A tyrosine on a helix, near a strand that offers its backbone for pairing, marks this site on the Tol-pal system-associated acyl-CoA thioesterase from Parasutterella. The starting design is a 75-residue minibinder. All structures and outcomes here come from computational prediction, and real binding may differ.

Target sequence: MTEAYFDLPVRVYYEDTDCARVVYYANYLKFMERARTEWLRALGWSQEELYQRHRIVFVVAEAKVRYIRPAHLDDELIVRARISDCRRASFCFTQEILRAGEKLASGEIRCGVLNADTFRPTAMPEEMSAKFKELLIS

Starting binder: GVYVYTFEVNGFTIVIIIEQSEENEYEYTIDTYVFDEDGNLLASFSMSLEDEDFDPEELAEQTKEVIASIFGLDQ

In silico complex, binder last:
Amino acid sequence: MTEAYFDLPVRVYYEDTDCARVVYYANYLKFMERARTEWLRALGWSQEELYQRHRIVFVVAEAKVRYIRPAHLDDELIVRARISDCRRASFCFTQEILRAGEKLASGEIRCGVLNADTFRPTAMPEEMSAKFKELLIS
Amino acid sequence: GVYVYTFEVNGFTIVIIIEQSEENEYEYTIDTYVFDEDGNLLASFSMSLEDEDFDPEELAEQTKEVIASIFGLDQ
């Protein structure tokens, strides 16, 4: 069975916090982006290679995020990503931010697949689409 | 209330709309829209949270900084 989740450990640093104590809610978007980027890399697709070889960039087209509880300086978070939809020129993530199993935030993020030169929708490579659909099953 | 903030960053426009819940004054949503130099909508973000220390100007500035960073506009 294909593993449906990717977890990225993130340590909260001073730069992530207000007055060295609490993570500003908007920084959760950055943590979520890192997890998506690292998952694609783990699957074999760096964003630089997609840009250079395939002339493709990914952009967030829509994000809906619920902030439940703040993270604090020096927390160790798990930023989880799951692929929840895959279309020809877009795909969607369901993501969570966890601290020792406690959910701090959740979100649904739709990414568009764009041609890097025209910034118009374009199809992702077939191999990538097939892999995403395999991960979607779980 | 409803609060609207507009930022121009490196030619892009970031519009942030913060709406406080009528049912719970500590609950609010932040809707952010990013437009390119030609006025095309590139992305939207909808965030909800609850915070007793509501400060819409501070929230808008923080949101703008993060969104600009995500799009590489703060260089």

That tyrosine is the target's Tyr25. The binder's fourth strand pairs with the target's strand from Ala61 to Tyr67, while its helix lies against target Tyr24, Tyr25, Ala26, Leu29 and Lys30. Each round makes swaps in the parent sequence, the best binder so far, and is compared with it.

The predicted effect on binding of Phe45 to Trp, Ser48 to Lys and Ile70 to Trp is detrimental. In the parent, Phe45 rests on target Val60 and Ala63, Ile70 meets target Leu29, and Ser48 pairs through its backbone with target Val65 and Tyr67. The variant cannot be placed reliably, perhaps because the tryptophans crowd the interface.

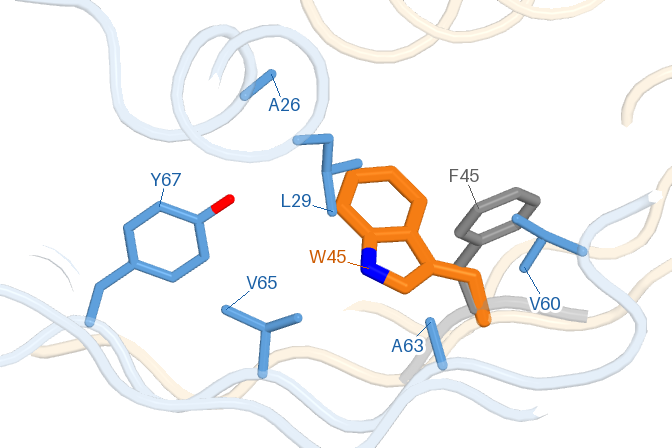
Phe45 to Trp, overlaid on the parent's pose near target Leu29, Val60 and Ala63, with the old side chain gray, the new one orange and target residues blue. These views use one predicted model apiece and draw its polar contacts as dashes; some don't hold up in repeat predictions, and the text doesn't count them.

Expected effect on affinity of Leu42 to Val with Gln62 to Ile: detrimental. Leu42 only grazes target Val60 and Ala61, while Gln62 leans on target Tyr24. No dependable binding position emerges, and these modest contacts do not explain why.

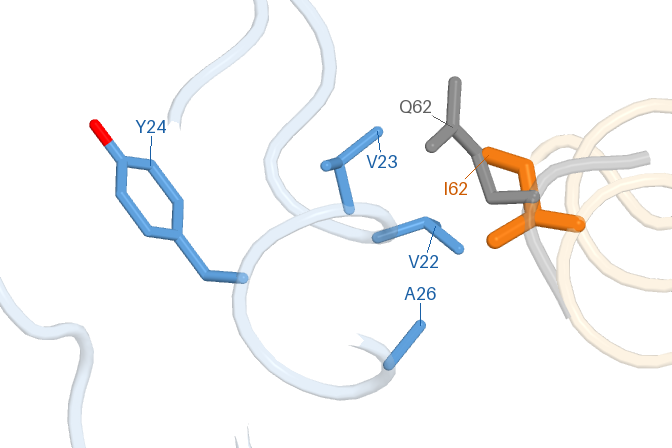
Gln62 to Ile, with target Val22, Val23, Tyr24 and Ala26.

Let's talk about Ala43 to Tyr with Leu49 to Ile. The pair is predicted to hurt binding. Ala43 brushes target Val60 and Ala61, and Leu49 lies against target Tyr25 and Tyr67. The variant's placement is uncertain; added bulk at 43 or altered branching at 49 could be responsible.

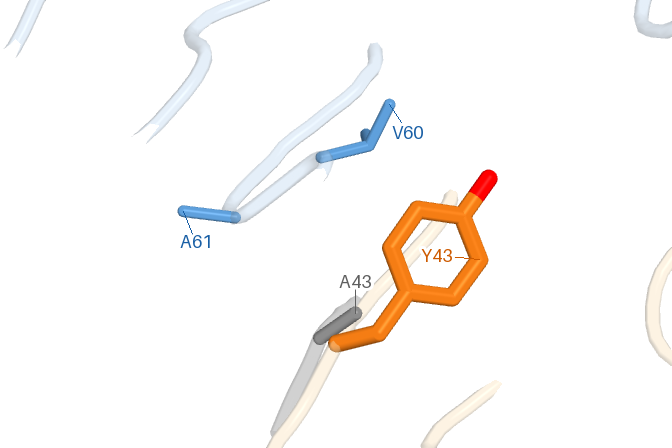
Ala43 to Tyr, overlaid on the parent's pose beside target Val60 and Ala61.

The next round tries Ala43 to Leu with Ser48 to Asp, and modelled binding drops. Again the complex is poorly defined. Position 43 may lack room beside target Val60 and Ala61, or aspartate, a poor strand former, may unsettle the pairing at 48.

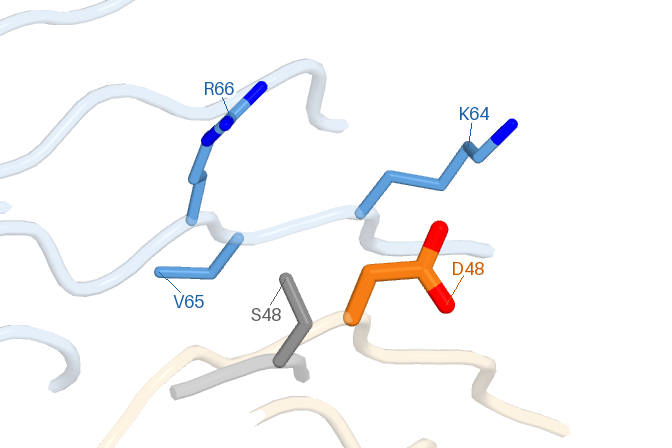
Ser48 to Asp, with target Lys64, Val65 and Arg66.

The variant with Phe45 to Arg, Ser48 to Thr and Glu58 to Gln is predicted to bind worse. Glutamine removes a negative charge near target Asp18, but arginine brings a charge to the nonpolar patch at target Val60 and Ala63. That is a plausible cost, though no trustworthy complex is available to check. The starting design is still the parent.

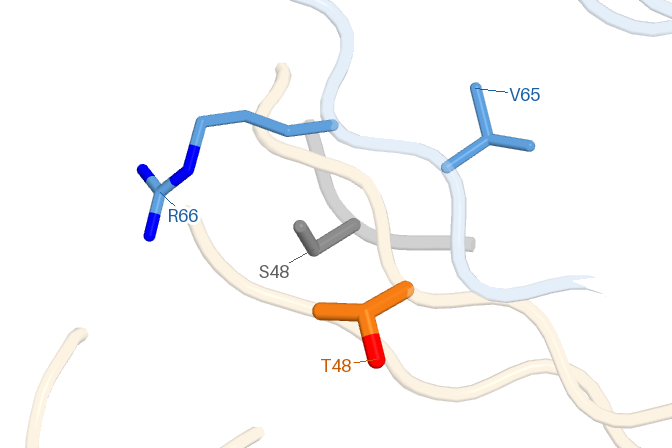
Ser48 to Thr, with target Val65 and Arg66.

The computed effect of Met47 to Phe with Gln62 to Lys is neutral. The ring keeps methionine's contacts with target Tyr25 and Leu29 and adds Ala26 and Val65, while lysine still meets target Tyr24. Binder Phe45 reaches target Leu29, but binder Leu59 loses its backbone hydrogen bond to target Tyr25. Gains and losses may cancel, and neither swap is kept.

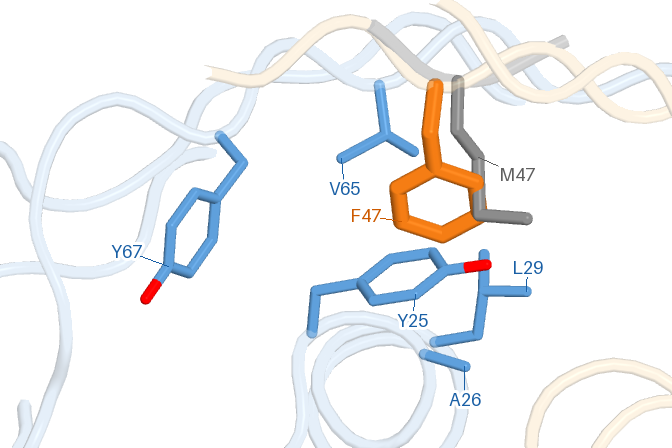
Met47 to Phe, among target Tyr25, Ala26, Leu29, Val65 and Tyr67.

Effect on affinity of Glu58 to Arg with Gln62 to Ala: none expected. Arginine turns a like-charge encounter with target Asp18 into a salt bridge, and alanine still touches target Tyr24. An exposed salt bridge may be worth little against competing water. The parent stays.

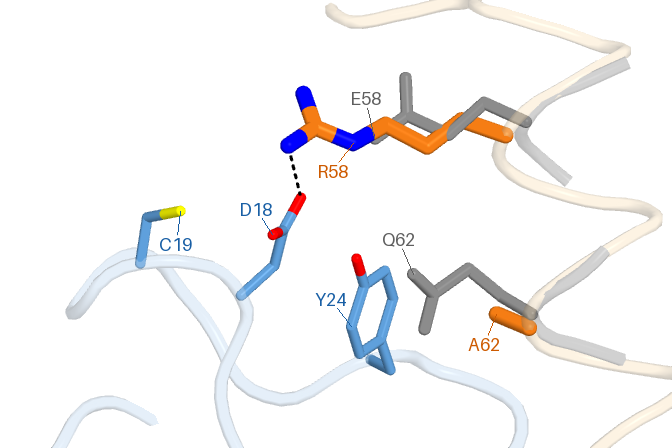
Gln62 to Ala and Glu58 to Arg, with target Asp18, Cys19 and Tyr24.

Consider Met47 to Glu with Val66 to Thr, which leaves predicted binding about the same. Residue 47 trades target Tyr25 and Leu29 for Tyr67. Threonine, shaped much like valine, keeps target Ala26 and Lys30 and adds Leu29, while binder Leu59 loses its hydrogen bond to target Tyr25. Neither swap is adopted.

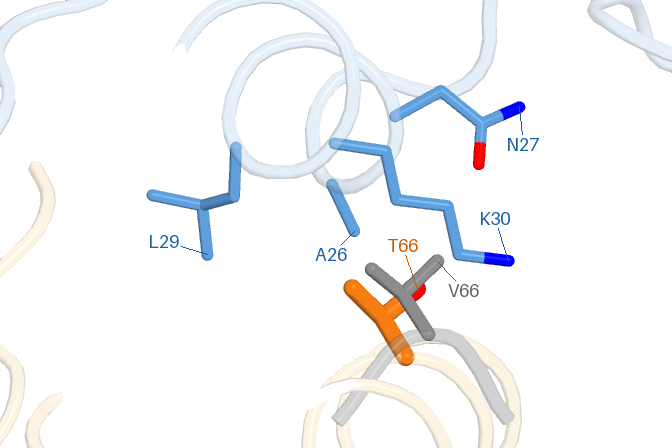
Val66 to Thr, with target Ala26, Asn27, Leu29 and Lys30.

With Phe45 to Val and Ser48 to Glu, modelled binding rises. Valine keeps target Ala63 and exchanges Val60 for Leu29. Binder Phe71 now covers target Val60, and binder Ile70 reaches target Lys30, suggesting that the smaller side chain lets the helix settle in. Glu48 preserves the backbone pairing and lies along target Arg66, a suitable neighbour for a long acidic side chain. Either swap could drive the gain, and both enter the parent sequence.

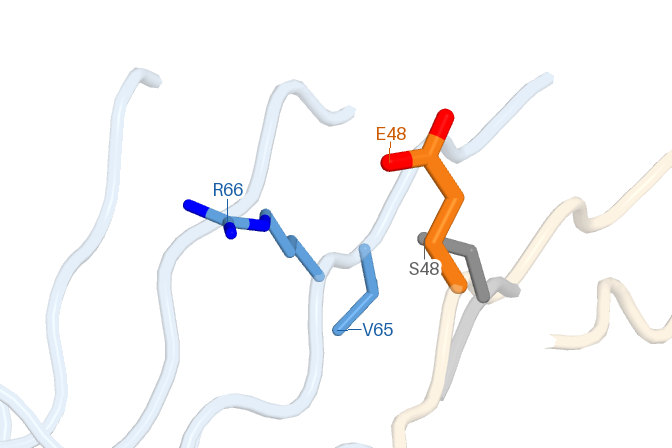
Ser48 to Glu, with target Val65 and Arg66.

The variant with Met47 to Glu and Val66 to Ala is expected to bind about as well. Glutamate leaves target Tyr25 and Leu29 to rest against Tyr67 and hydrogen bond with it. Alanine keeps target Ala26 but falls short of Leu29 and Lys30. The new bond may offset the lost contact, and the parent is unchanged.

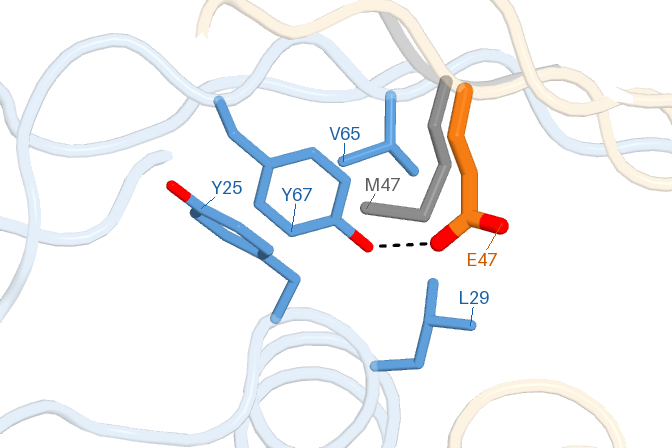
Met47 to Glu, with target Tyr25, Leu29, Val65 and Tyr67.

The predicted effect of Val45 to Ala with Glu48 to Lys is strongly detrimental. The variant has no reliable position on the target. Alanine may be too small to fill the space by target Leu29 and Ala63, and lysine would bring a positive charge up to target Arg66. Both are discarded.

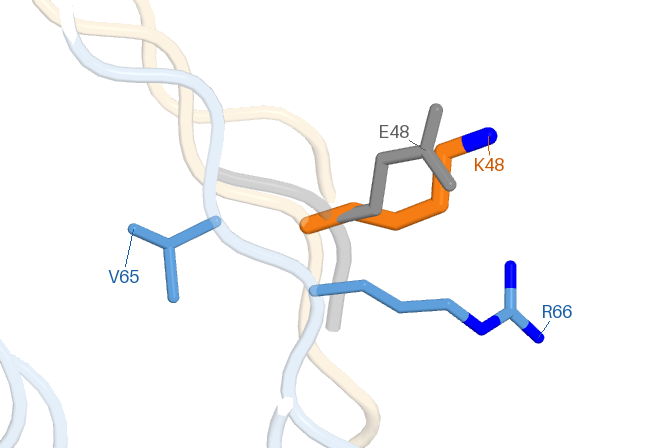
Glu48 to Lys, with target Val65 and Arg66.

Expected effect on affinity of Met47 to Glu, Leu49 to Phe and Phe71 to Leu: beneficial. Glu47 again leaves target Tyr25 and Leu29 to hydrogen bond with Tyr67. Phe49 sets an aromatic ring where leucine met target Tyr25 and Tyr67, and Leu71 keeps target Val60 covered. The gain comes even though binder Ile30 loses contact with target Tyr25, and binder Leu59 and Thr63 lose their hydrogen bonds to it. Glu47 has so far appeared in neutral variants, hinting that its companions matter. All three carry forward.

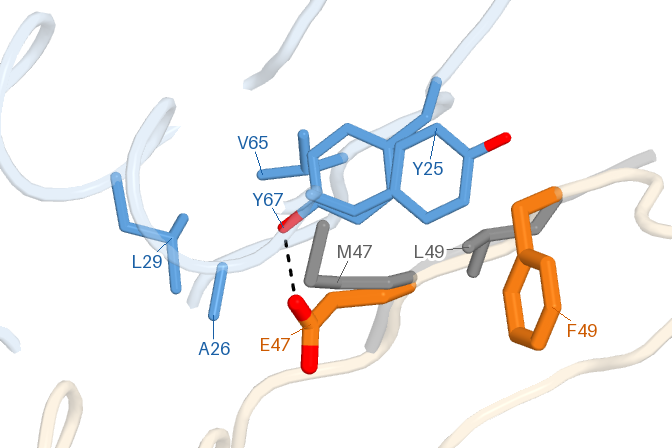
Met47 to Glu and Leu49 to Phe, with target Tyr25, Leu29 and Tyr67.

Let's turn to Glu58 to Leu with Gln62 to Asn. This pair is predicted to hurt binding. Position 58 has no lasting target contact before or after, and asparagine touches target Tyr24 as glutamine does. The contacts leave the loss unexplained, and the parent stands.

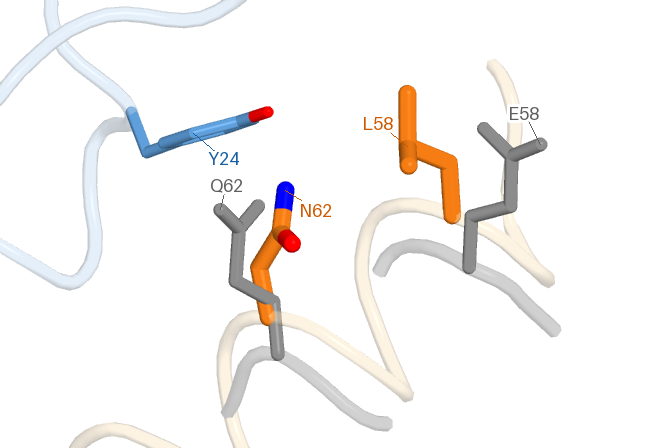
Gln62 to Asn and Glu58 to Leu, with target Tyr24.

This round tries Ala43 to Ser with Val66 to Ala, and computed binding rises. Where Ala43 rests on target Ala61, serine hydrogen bonds to the backbone of target Val60. Ala66 keeps target Ala26 and Lys30 but releases Leu29, which binder Ile67 picks up. Binder Glu65 gains a salt bridge to target Lys30, binder Ile70 also touches that lysine, and binder Ser46 loses target Lys64. The helix may sit closer, though the credit cannot be divided between the swaps. Both join the parent.

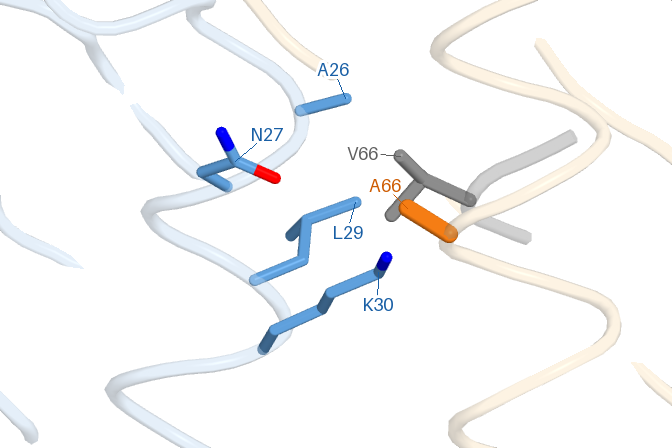
Val66 to Ala, with target Ala26, Asn27, Leu29 and Lys30.

The variant with Ser46 to Glu and Phe54 to Leu is predicted to bind about as well. Glu46 maintains backbone pairing with target Ala63 and Val65 and adds contact with Lys64, while loop position 54 has no steady target partner either way. The backbone seems to do the work at 46, and Ser46 and Phe54 remain.

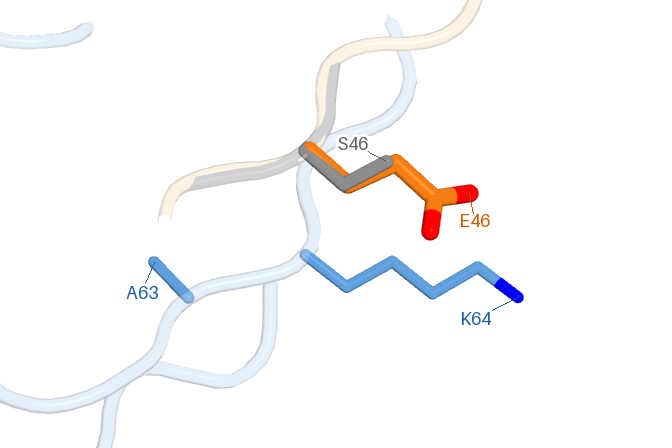
Ser46 to Glu, with target Ala63 and Lys64.

The modelled effect of Ser46 to Ala with Glu50 to Asp is detrimental. Ala46 also keeps the pairing and touches target Lys64. Asp50 forms a salt bridge with target Arg66, whereas Glu50 only skims target Tyr25. These apparent gains do not explain the decline, though both new residues tend to be weaker strand formers. Neither is kept.

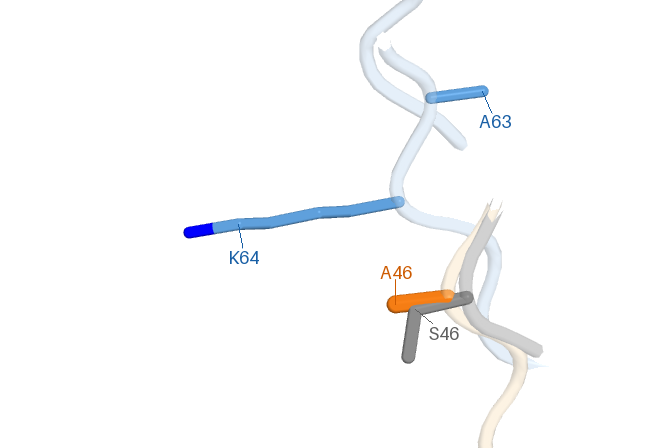
Ser46 to Ala, with target Ala63 and Lys64.

Expected effect on affinity of Glu47 to Asp with Thr63 to Pro: strongly detrimental. No convincing complex forms in the prediction. Aspartate may be too short for Glu47's hydrogen bond to target Tyr67. Thr63 only grazes target Ala26, but proline there could kink the binder's helix.

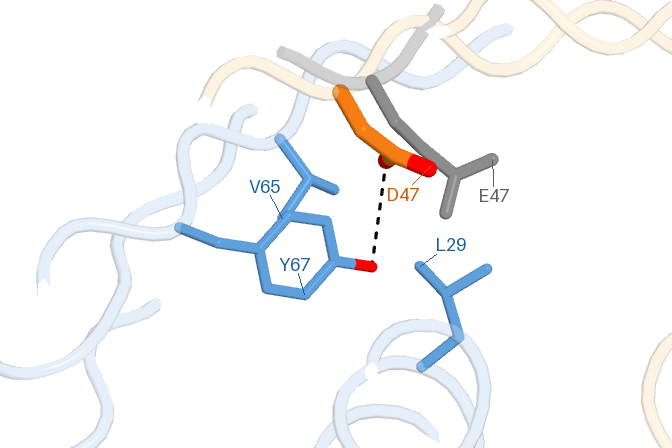
Glu47 to Asp, with target Leu29, Val65 and Tyr67.

The best design overall is the parent that emerges from Ala43 to Ser with Val66 to Ala. It carries Ser43, Val45, Glu47, Glu48, Phe49, Ala66 and Leu71, has a confidently modelled interface, and is predicted to bind far better than the start.

Final binder: GVYVYTFEVNGFTIVIIIEQSEENEYEYTIDTYVFDEDGNLLSSVSEEFEDEDFDPEELAEQTKEAIASILGLDQ

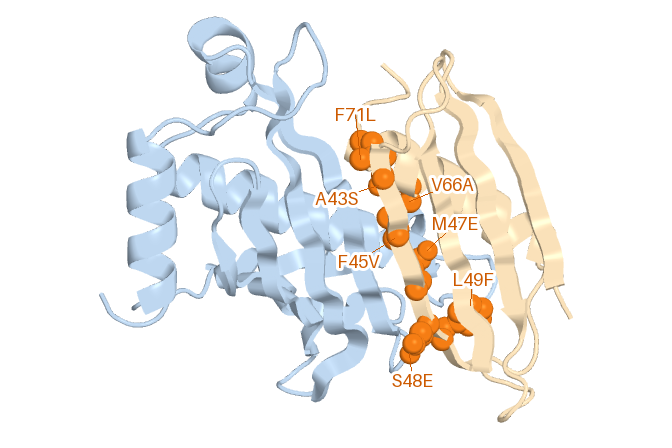
The whole final complex, with the target pale blue, the binder pale orange and side chains that differ from the start as orange spheres.

The predictions favor a binder strand whose positions 44, 46 and 48 pair with the target backbone from Ala61 to Tyr67. Along it, they favor a small hydrogen bond donor at 43 for target Val60, a compact hydrophobe at 45 over target Ala63, glutamate at 47 for target Tyr67, and an aromatic ring at 49 against target Tyr25 and Tyr67. Long acidic side chains suit the target's positive charges: in the final model, binder Glu27 and Glu48 form salt bridges with target Arg66, and binder Glu65 with target Lys30. On the helix, the favored arrangement is a small residue at 66 facing target Ala26, with aliphatic side chains at 67, 70 and 71 covering target Leu29 and Val60.

The predictions disfavor variants with bulk at 43, with tryptophan, arginine or alanine at 45, with lysine, aspartate or threonine at 48, or with aspartate at 47 and proline in the helix. Each was tried alongside other swaps, so these warnings are tentative.